Q: A helix tyrosine, ringed by antibody side chains, marks this site on a PqqD family protein from Priestia.

The target is: MKQFIRNQDMEAVQLDSEWVILNTEAYTVTKINELGGCCWSLLENPCTIPSLIKSLQTDYHIEDELSFEDMESFLSELIKYGLIDYAN

The starting antibody Fv is: VH: QVQLVQSGAEVKKPGSSVKVSCKASGGTLSFYDISWVRQAPGQGLEYLGYIVFINGFARYNQKFKGRVTITADKSTSTAYMELSSLRSEDTAVYYCARGGGIDTLDFGFDYWGQGTMVTVSS VL: DVVMTQSPLSLPVTLGQPASISCRSSQSNSSFRILAYLYWFQQRPGQSPRRLIYKVSNRDSGVPDRFSGSGSGTDFTLKISRVEAEDVGVYYCMQELQARFTFGQGTKLEIK

Modelled complex:
Amino acid sequence: MKQFIRNQDMEAVQLDSEWVILNTEAYTVTKINELGGCCWSLLENPCTIPSLIKSLQTDYHIEDELSFEDMESFLSELIKYGLIDYAN
Amino acid sequence: QVQLVQSGAEVKKPGSSVKVSCKASGGTLSFYDISWVRQAPGQGLEYLGYIVFINGFARYNQKFKGRVTITADKSTSTAYMELSSLRSEDTAVYYCARGGGIDTLDFGFDYWGQGTMVTVSS
Amino acid sequence: DVVMTQSPLSLPVTLGQPASISCRSSQSNSSFRILAYLYWFQQRPGQSPRRLIYKVSNRDSGVPDRFSGSGSGTDFTLKISRVEAEDVGVYYCMQELQARFTFGQGTKLEIK
């Protein structure tokens, strides 16, 4: 399974329930919702999509059913914006 | 108070290039992004790209496939947009607009230049 | 690939009456979201665009308080509480997402 990890040179600030990610190389700002921010925190280490969903449910106590496809789409957008990449 | 003053109207032949300037008057662009937007006659607004003035990092709308080059000259507080391989559909008014950049988290275009008409005709 | 859809595209209004313009983002609504900022611009006939509203609901300096912005997620609205003759022009929404900017088609406001 593919693993994902956040890129270096990103600064993140949590503002209430939202996260602001600064890409200091591209000079861009990406704002993500609380659930996306939990994913960002977990991506400090290499993760698969199933492991992210499991960690959200166990470590962040998310009771909602989380879609593999929604996560995959979100991570694909983060790759497109250079915020994360594939890990080995 | 900052004003963005653009270069004058241009008439160009297909296949040529145009370079439009955007100069800050009454201030500096050092802490701002400069964006370029165009408007074909009777049409809406279309985003072209931007430049981070302080470091020269530029990003472009992919639609233009490398035909657009945006540069900045800090010593004159001037940004430039060059559009190459001109076609008749590039006939438009070209605007520069200022954004606040990463420091303000406000990338919206708070000041606009007066516009530069570029006509592409044979 | 974001598309911003404005409604209506043509808005004839009687002087002194309210006006409302909507703007919808094609960005998907999922549990994991990249959030966008929404802006409103006015372009009077023969003039450059002028920013009215930044970050969804904040009026720029010098913008009359009859203009207000609202909305969240993918649906946004610009309201004019009482239309004046000087409000004639085309109104554009713009979404900013990760330093990518997308304009709506524009709404032409005319006095009837």

How should I read the comparisons?

A: Every structure and outcome here is computed, and none rests on a binding measurement. Numbering runs sequentially along each chain, without an antibody scheme. Each step alters the best design so far, called the template.

Q: Light I34 sits against target T30, F74, E77, L78 and Y81. Does I to Y at position 34 weaken or strengthen predicted binding?

A: It weakens it greatly in the prediction, and no reliable pose emerges. A tyrosine ring is probably too bulky for this space between strand and helix.

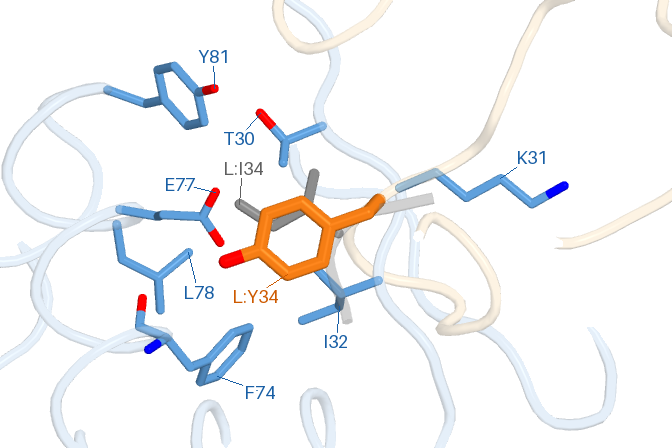
Light I to Y at position 34 is laid onto the earlier pose, old side chain gray and new orange, with target T30, F74, L78 and Y81 in blue. Each close-up shows one of several predicted models, with close polar atoms joined by dashes; the discussion ignores those that don't recur across predictions.

Q: Heavy F57 touches target A26, while light S31 and R33 hydrogen-bond through their backbones to target N33. So if I introduce F to N at heavy 57, S to K at light 31 and R to N at light 33, does modelled binding go down?

A: Yes, it is predicted to drop. The pose is uncertain, and this step cannot separate the changes.

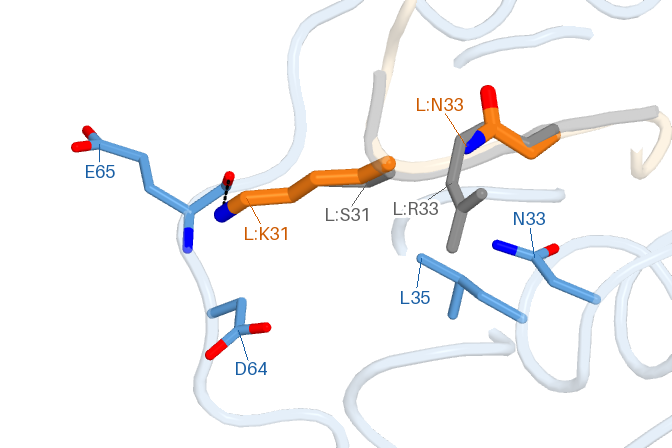
Light S to K at position 31 and R to N at 33 appear near target N33 and L35.

Q: Heavy N55 grazes target Y27, light Y37 meets target K31, and light L97 meets target Y81. With N to S at 55, Y to I at 37 and L to D at 97, is a tighter hold expected?

A: Seemingly not; the computed grip loosens. Heavy S55 and light I37 keep their partners, and light D97 hydrogen-bonds to target Y81. Light I34 leaves target L78 and light Q98 loses its bond to target T28, which may outweigh the new bond.

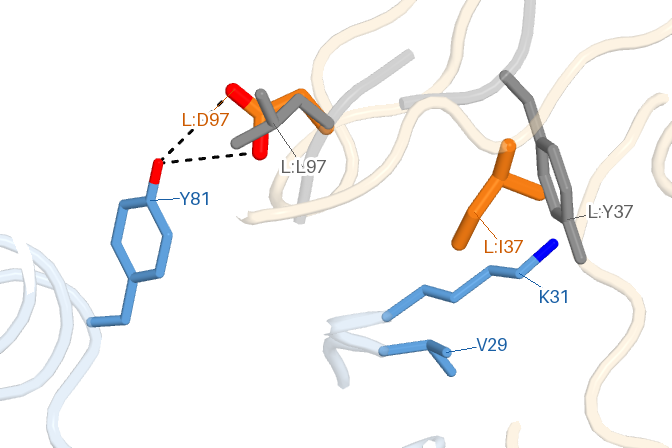
Light Y to I at position 37 and L to D at 97 are shown with target K31 and Y81.

Q: Heavy L105 rests on target V29. Does L to D at position 105 weaken or strengthen modelled binding?

A: It weakens predicted binding and leaves the pose unresolved. A carboxylate probably suits this nonpolar strand surface poorly.

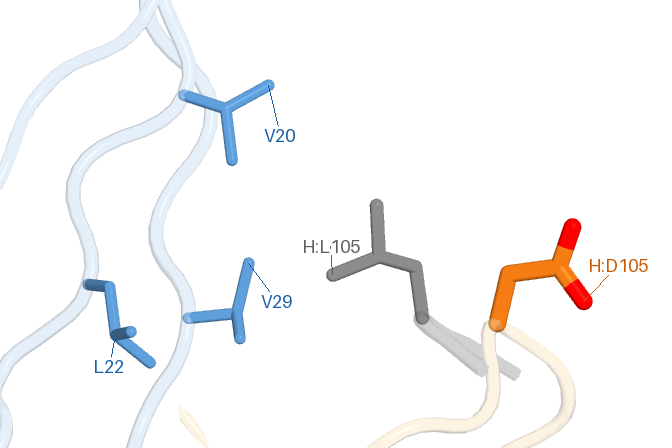
Heavy L to D at position 105 appears beside target V20, L22 and V29.

Q: Heavy F107 also lies against target V29. So if I introduce F to T at position 107, does predicted binding go down?

A: Yes, it drops in the model, with no dependable pose. Threonine may be too small to cover what the ring covers.

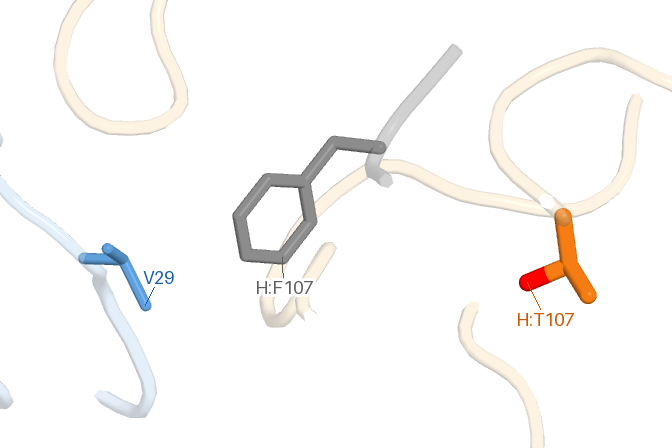
Heavy F to T at position 107 is overlaid on the earlier pose beside target V29.

Q: Heavy F57 contacts target A26. Is the variant with only F to N at position 57 predicted to hold on more tightly?

A: Seemingly not; its modelled grip loosens. The asparagine only brushes target E25, and light R100 comes near the like-charged target K80. Lost ring packing is a plausible cause.

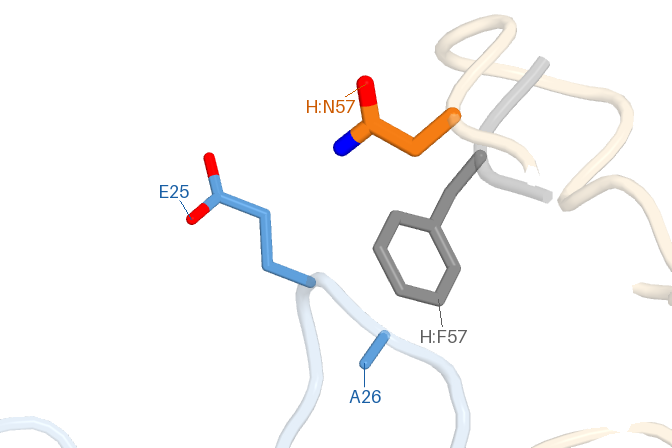
Heavy F to N at position 57 is drawn with target E25 and A26.

Q: Back at heavy F107, on target V29, does F to W at position 107 weaken or strengthen computed binding?

A: It weakens it in the prediction, and the pose is unsettled. With both threonine and tryptophan faring worse, phenylalanine's size and shape seem to matter.

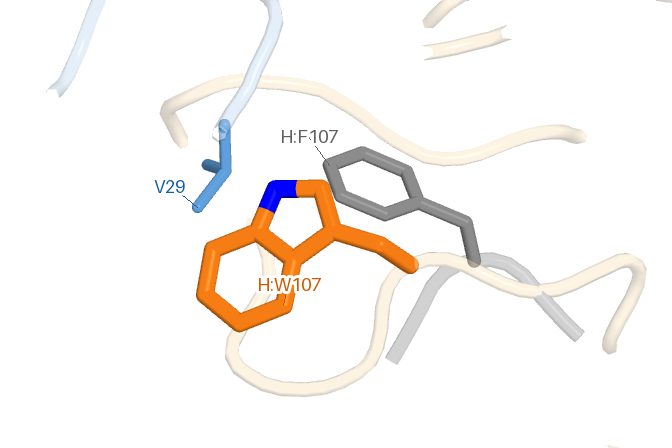
Heavy F to W at position 107 appears next to target V29.

Q: Light S30 touches target D70. So if I introduce S to Y at position 30, does expected binding go down?

A: Yes, it is predicted to fall, so the starting design remains the template. The ring may crowd the helix, though there is no trustworthy pose to check.

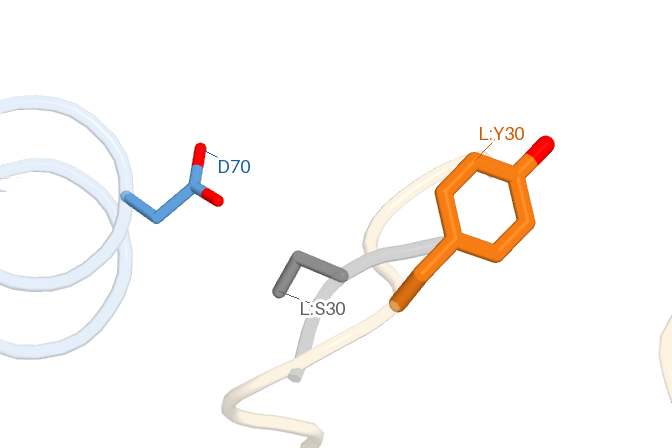
Light S to Y at position 30 is shown near target D70.

Q: Heavy D33 has no consistent target contact. Is the variant with D to V at position 33 expected to hold on more tightly?

A: Seemingly yes; its predicted grip tightens, and it becomes the template. The valine settles against target Y27, probably offering that ring a better surface than a charged aspartate does.

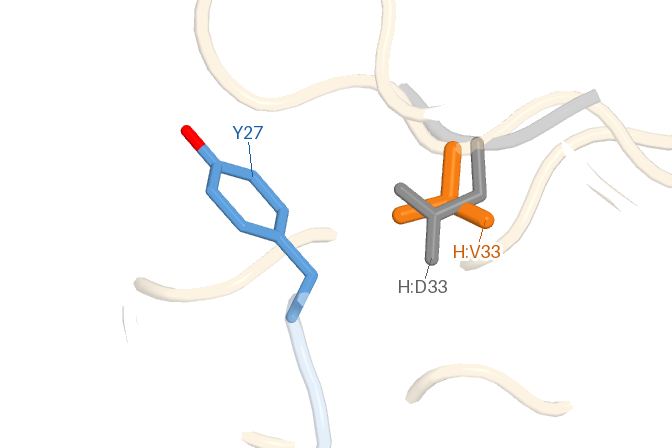
Heavy D to V at position 33 appears beside target Y27.

Q: Heavy I54 just brushes target Y27. Does I to K at position 54 weaken or strengthen modelled binding?

A: It strengthens predicted binding and is carried forward. The lysine touches target Y27 just as faintly, so the contacts leave the gain unexplained.

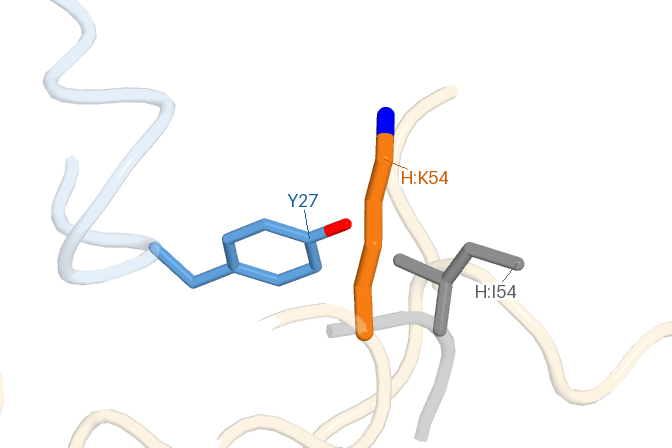
Heavy I to K at position 54 is drawn with target Y27.

Q: Light Q98 now hydrogen-bonds to target T30 and leans on target Y81. So if I introduce Q to L at position 98, does computed binding go down?

A: Yes, it drops in the prediction. Leucine contacts target T30, E77 and Y81, but its side chain cannot hydrogen-bond, and light I34 loses target T30 and Y81. New contacts from light A99 and R100 apparently do not compensate.

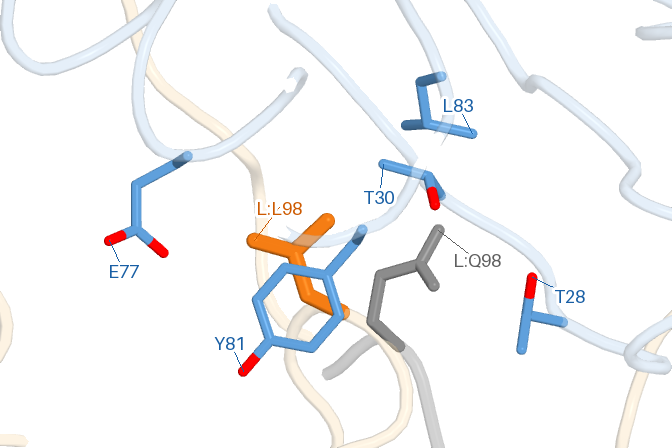
Light Q to L at position 98 appears among target T28, T30, E77 and Y81.

Q: In this template, light L97 only grazes target Y81. Is the variant with L to I at position 97 predicted to hold on more tightly?

A: Seemingly yes; its modelled grip improves, and it is the new template. Isoleucine presses against target Y81, while light Q98 gains packing with target T30 and light A99 with target T28. Branching nearer the backbone may seat this loop better here.

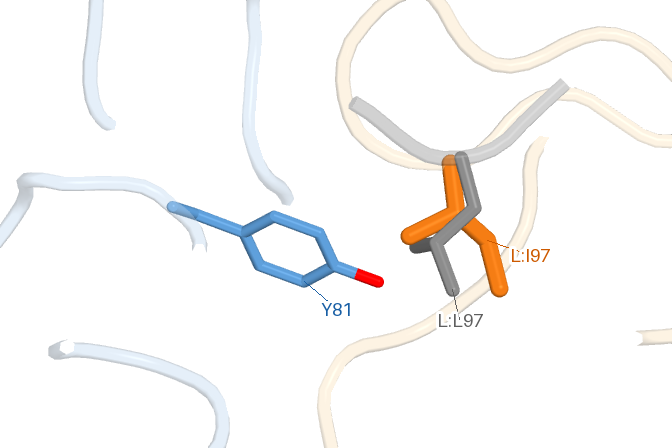
Light L to I at position 97 is shown beside target Y81.

Q: Heavy F31 skims target Y27, heavy Y50 bonds to the backbone of target A26, and heavy L105 covers target L22 and V29. Do F to N at 31, Y to R at 50 and L to R at 105 weaken or strengthen predicted binding?

A: Together they strengthen it in the model, and all are kept. Heavy R50 hydrogen-bonds to the backbones of target A26 and Y27, while heavy N31 stays peripheral. Heavy R105 retains target L22, and heavy F107 spreads onto target L22 and T28, although heavy S30 loses a bond to target Y27. The added bonding and packing may help, but no single change can be credited.

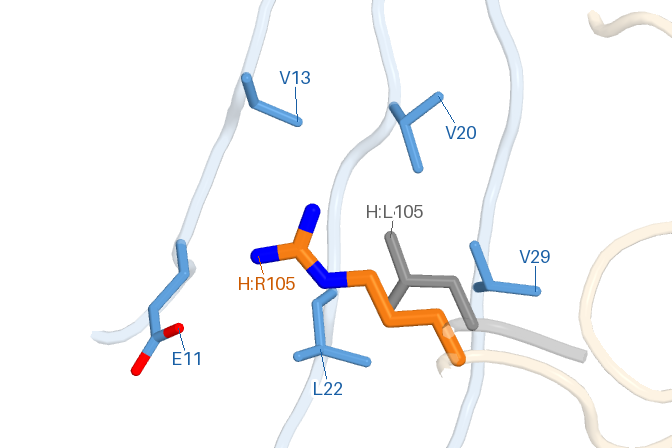
Heavy L to R at position 105 appears with target V13, L22 and V29.

Q: Heavy N31 grazes target Y27, light S30 grazes target N33 and D70, and light Q98 touches target T30 and bonds to target T28 and the Y81 backbone. So if I introduce N to A at heavy 31, S to W at light 30 and Q to I at light 98, does modelled binding go down?

A: Yes, the predicted drop is large. Heavy A31 stays marginal, and light W30 meets target D70 and S73. Light I98 contacts target T30 and Y81 without the hydrogen bonds, and light I34 loses both those residues. The resemblance to leucine at light 98 suggests that position contributes.

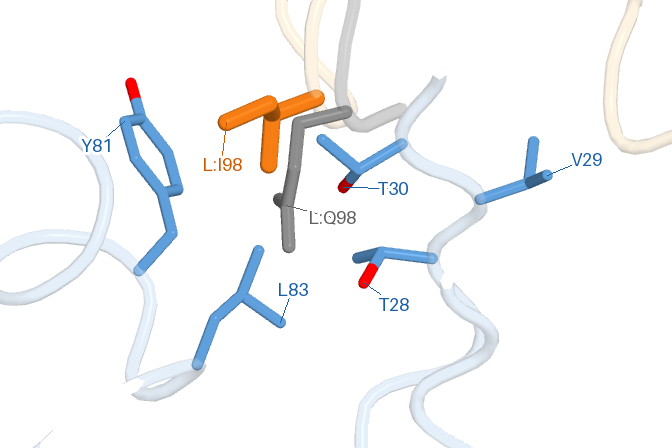
Light Q to I at position 98 is drawn with target T28, T30 and Y81.

Q: Heavy N55 bonds to the backbone of target E25, light R33 bonds through its backbone to target N33, and light E96 skims target V29. With N to R at 55, R to S at 33 and E to D at 96, is a tighter hold expected?

A: Seemingly yes; the computed grip tightens, and this becomes the template. Heavy R55 forms a salt bridge with target E25, light S33 keeps the backbone bonds, and light D96 remains marginal. Light Q27 gains a bond to target E77, and light Q98 pairs backbones with target V29. These polar links may outweigh some lost packing, though the changes are not isolated.

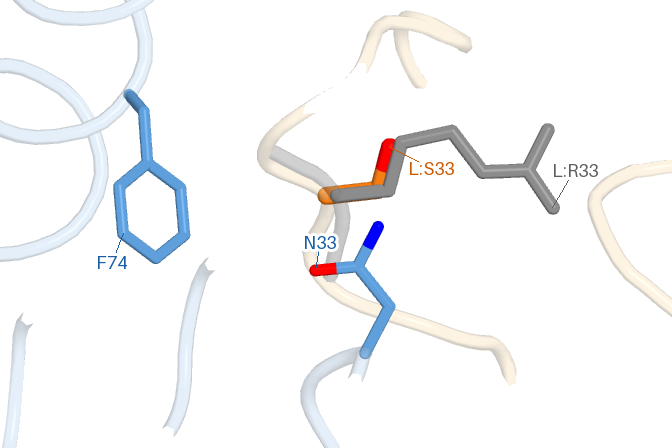
Light R to S at position 33 appears near target N33 and F74.

Q: Heavy F107 now spans target L22, Y27, T28 and V29. Does F to S at position 107 weaken or strengthen modelled binding?

A: It sharply weakens predicted binding. Serine makes no lasting contact, and heavy I102 loses target L22. Removing the ring probably leaves a gap over the strands.

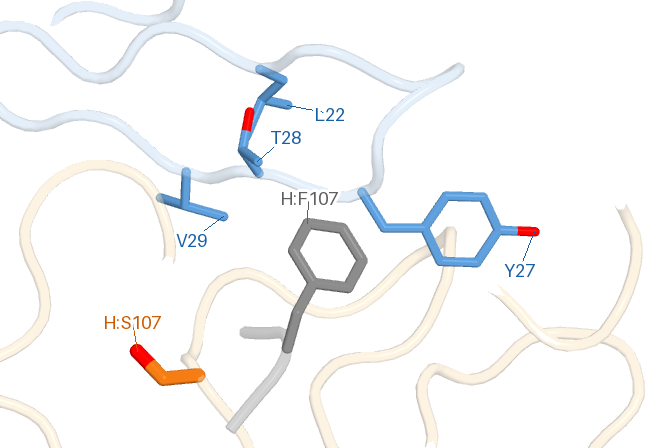
Heavy F to S at position 107 is shown with target L22, Y27, T28 and V29.

Q: Heavy R50 bonds to target A26 and Y27, and light S33 to target N33. Light L35 lies against target E18, K31, I32 and N33. So if I introduce R to Y at heavy 50, S to R at light 33 and L to G at light 35, does computed binding go down?

A: Yes, it falls steeply in the prediction. Heavy Y50 bonds only to target A26, and light R33 keeps its backbone bonds. Light G35 retains a backbone bond to target K31 but none of the leucine's packing. That loss is a likely contributor, though the other changes undo parts of earlier favorable steps.

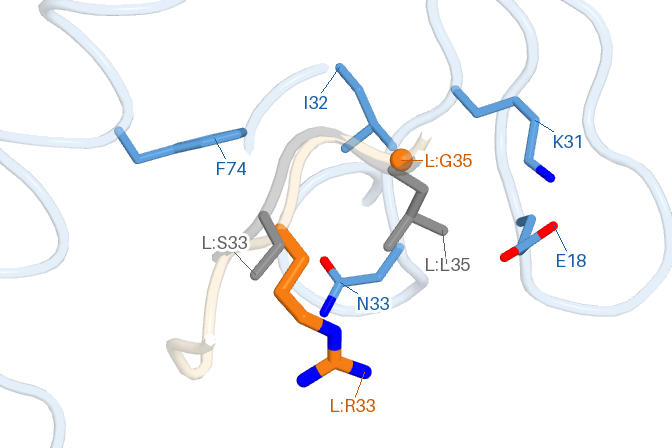
Light S to R at position 33 and L to G at 35 appear with target E18, K31, I32 and N33.

Q: Light I97 rests on target Y81. Is the variant with I to L at position 97 predicted to hold on more tightly?

A: Seemingly not; its modelled grip stays similar, and the template keeps isoleucine. Leucine now reaches target T30 and Y81, so isoleucine's earlier advantage may depend on its surroundings.

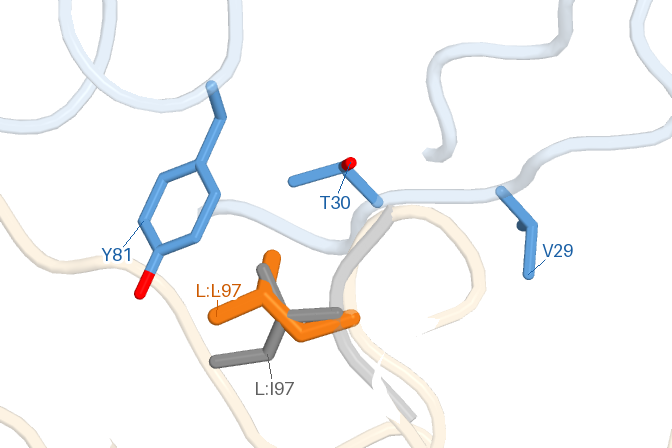
Light I to L at position 97 is drawn beside target V29, T30 and Y81.

Q: Which design comes out best overall?

A: The current template, which is predicted to bind far better than the start. It carries heavy N31, V33, R50, K54, R55 and R105, with light S33, D96 and I97.

Its sequence is: VH: QVQLVQSGAEVKKPGSSVKVSCKASGGTLSNYVISWVRQAPGQGLEYLGRIVFKRGFARYNQKFKGRVTITADKSTSTAYMELSSLRSEDTAVYYCARGGGIDTRDFGFDYWGQGTMVTVSS VL: DVVMTQSPLSLPVTLGQPASISCRSSQSNSSFSILAYLYWFQQRPGQSPRRLIYKVSNRDSGVPDRFSGSGSGTDFTLKISRVEAEDVGVYYCMQDIQARFTFGQGTKLEIK

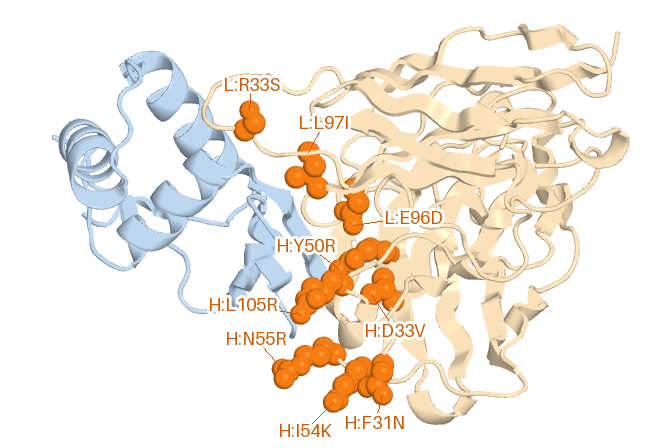
The whole final complex shows the target in pale blue and the binder in pale orange, with side chains that differ from the start as orange spheres.

Q: What does this target want from a binder?

A: The predictions favor well-fitted nonpolar side chains over the target's strands: heavy F107, I102 and V33 around target L22, Y27 and V29, and light L35 against target K31 and I32. On the helices, light F32 lies among target L35, M71 and F74, although no step varies it. Target Y81 is best met by light I34 and an isoleucine or leucine at light 97.

Around that packing, they favor polar partners: glutamine at light 98 for target T28 and T30, and backbone bonds from light 31 and 33 to target N33. Arginines at heavy 50, 55 and 105 also fit, though each is supported only in combination.

They disfavor tyrosine at light 30 or 34, aspartate at heavy 33 or 105, a nonpolar replacement for light Q98, loss of the ring at heavy 57, and either shrinking or enlarging heavy F107.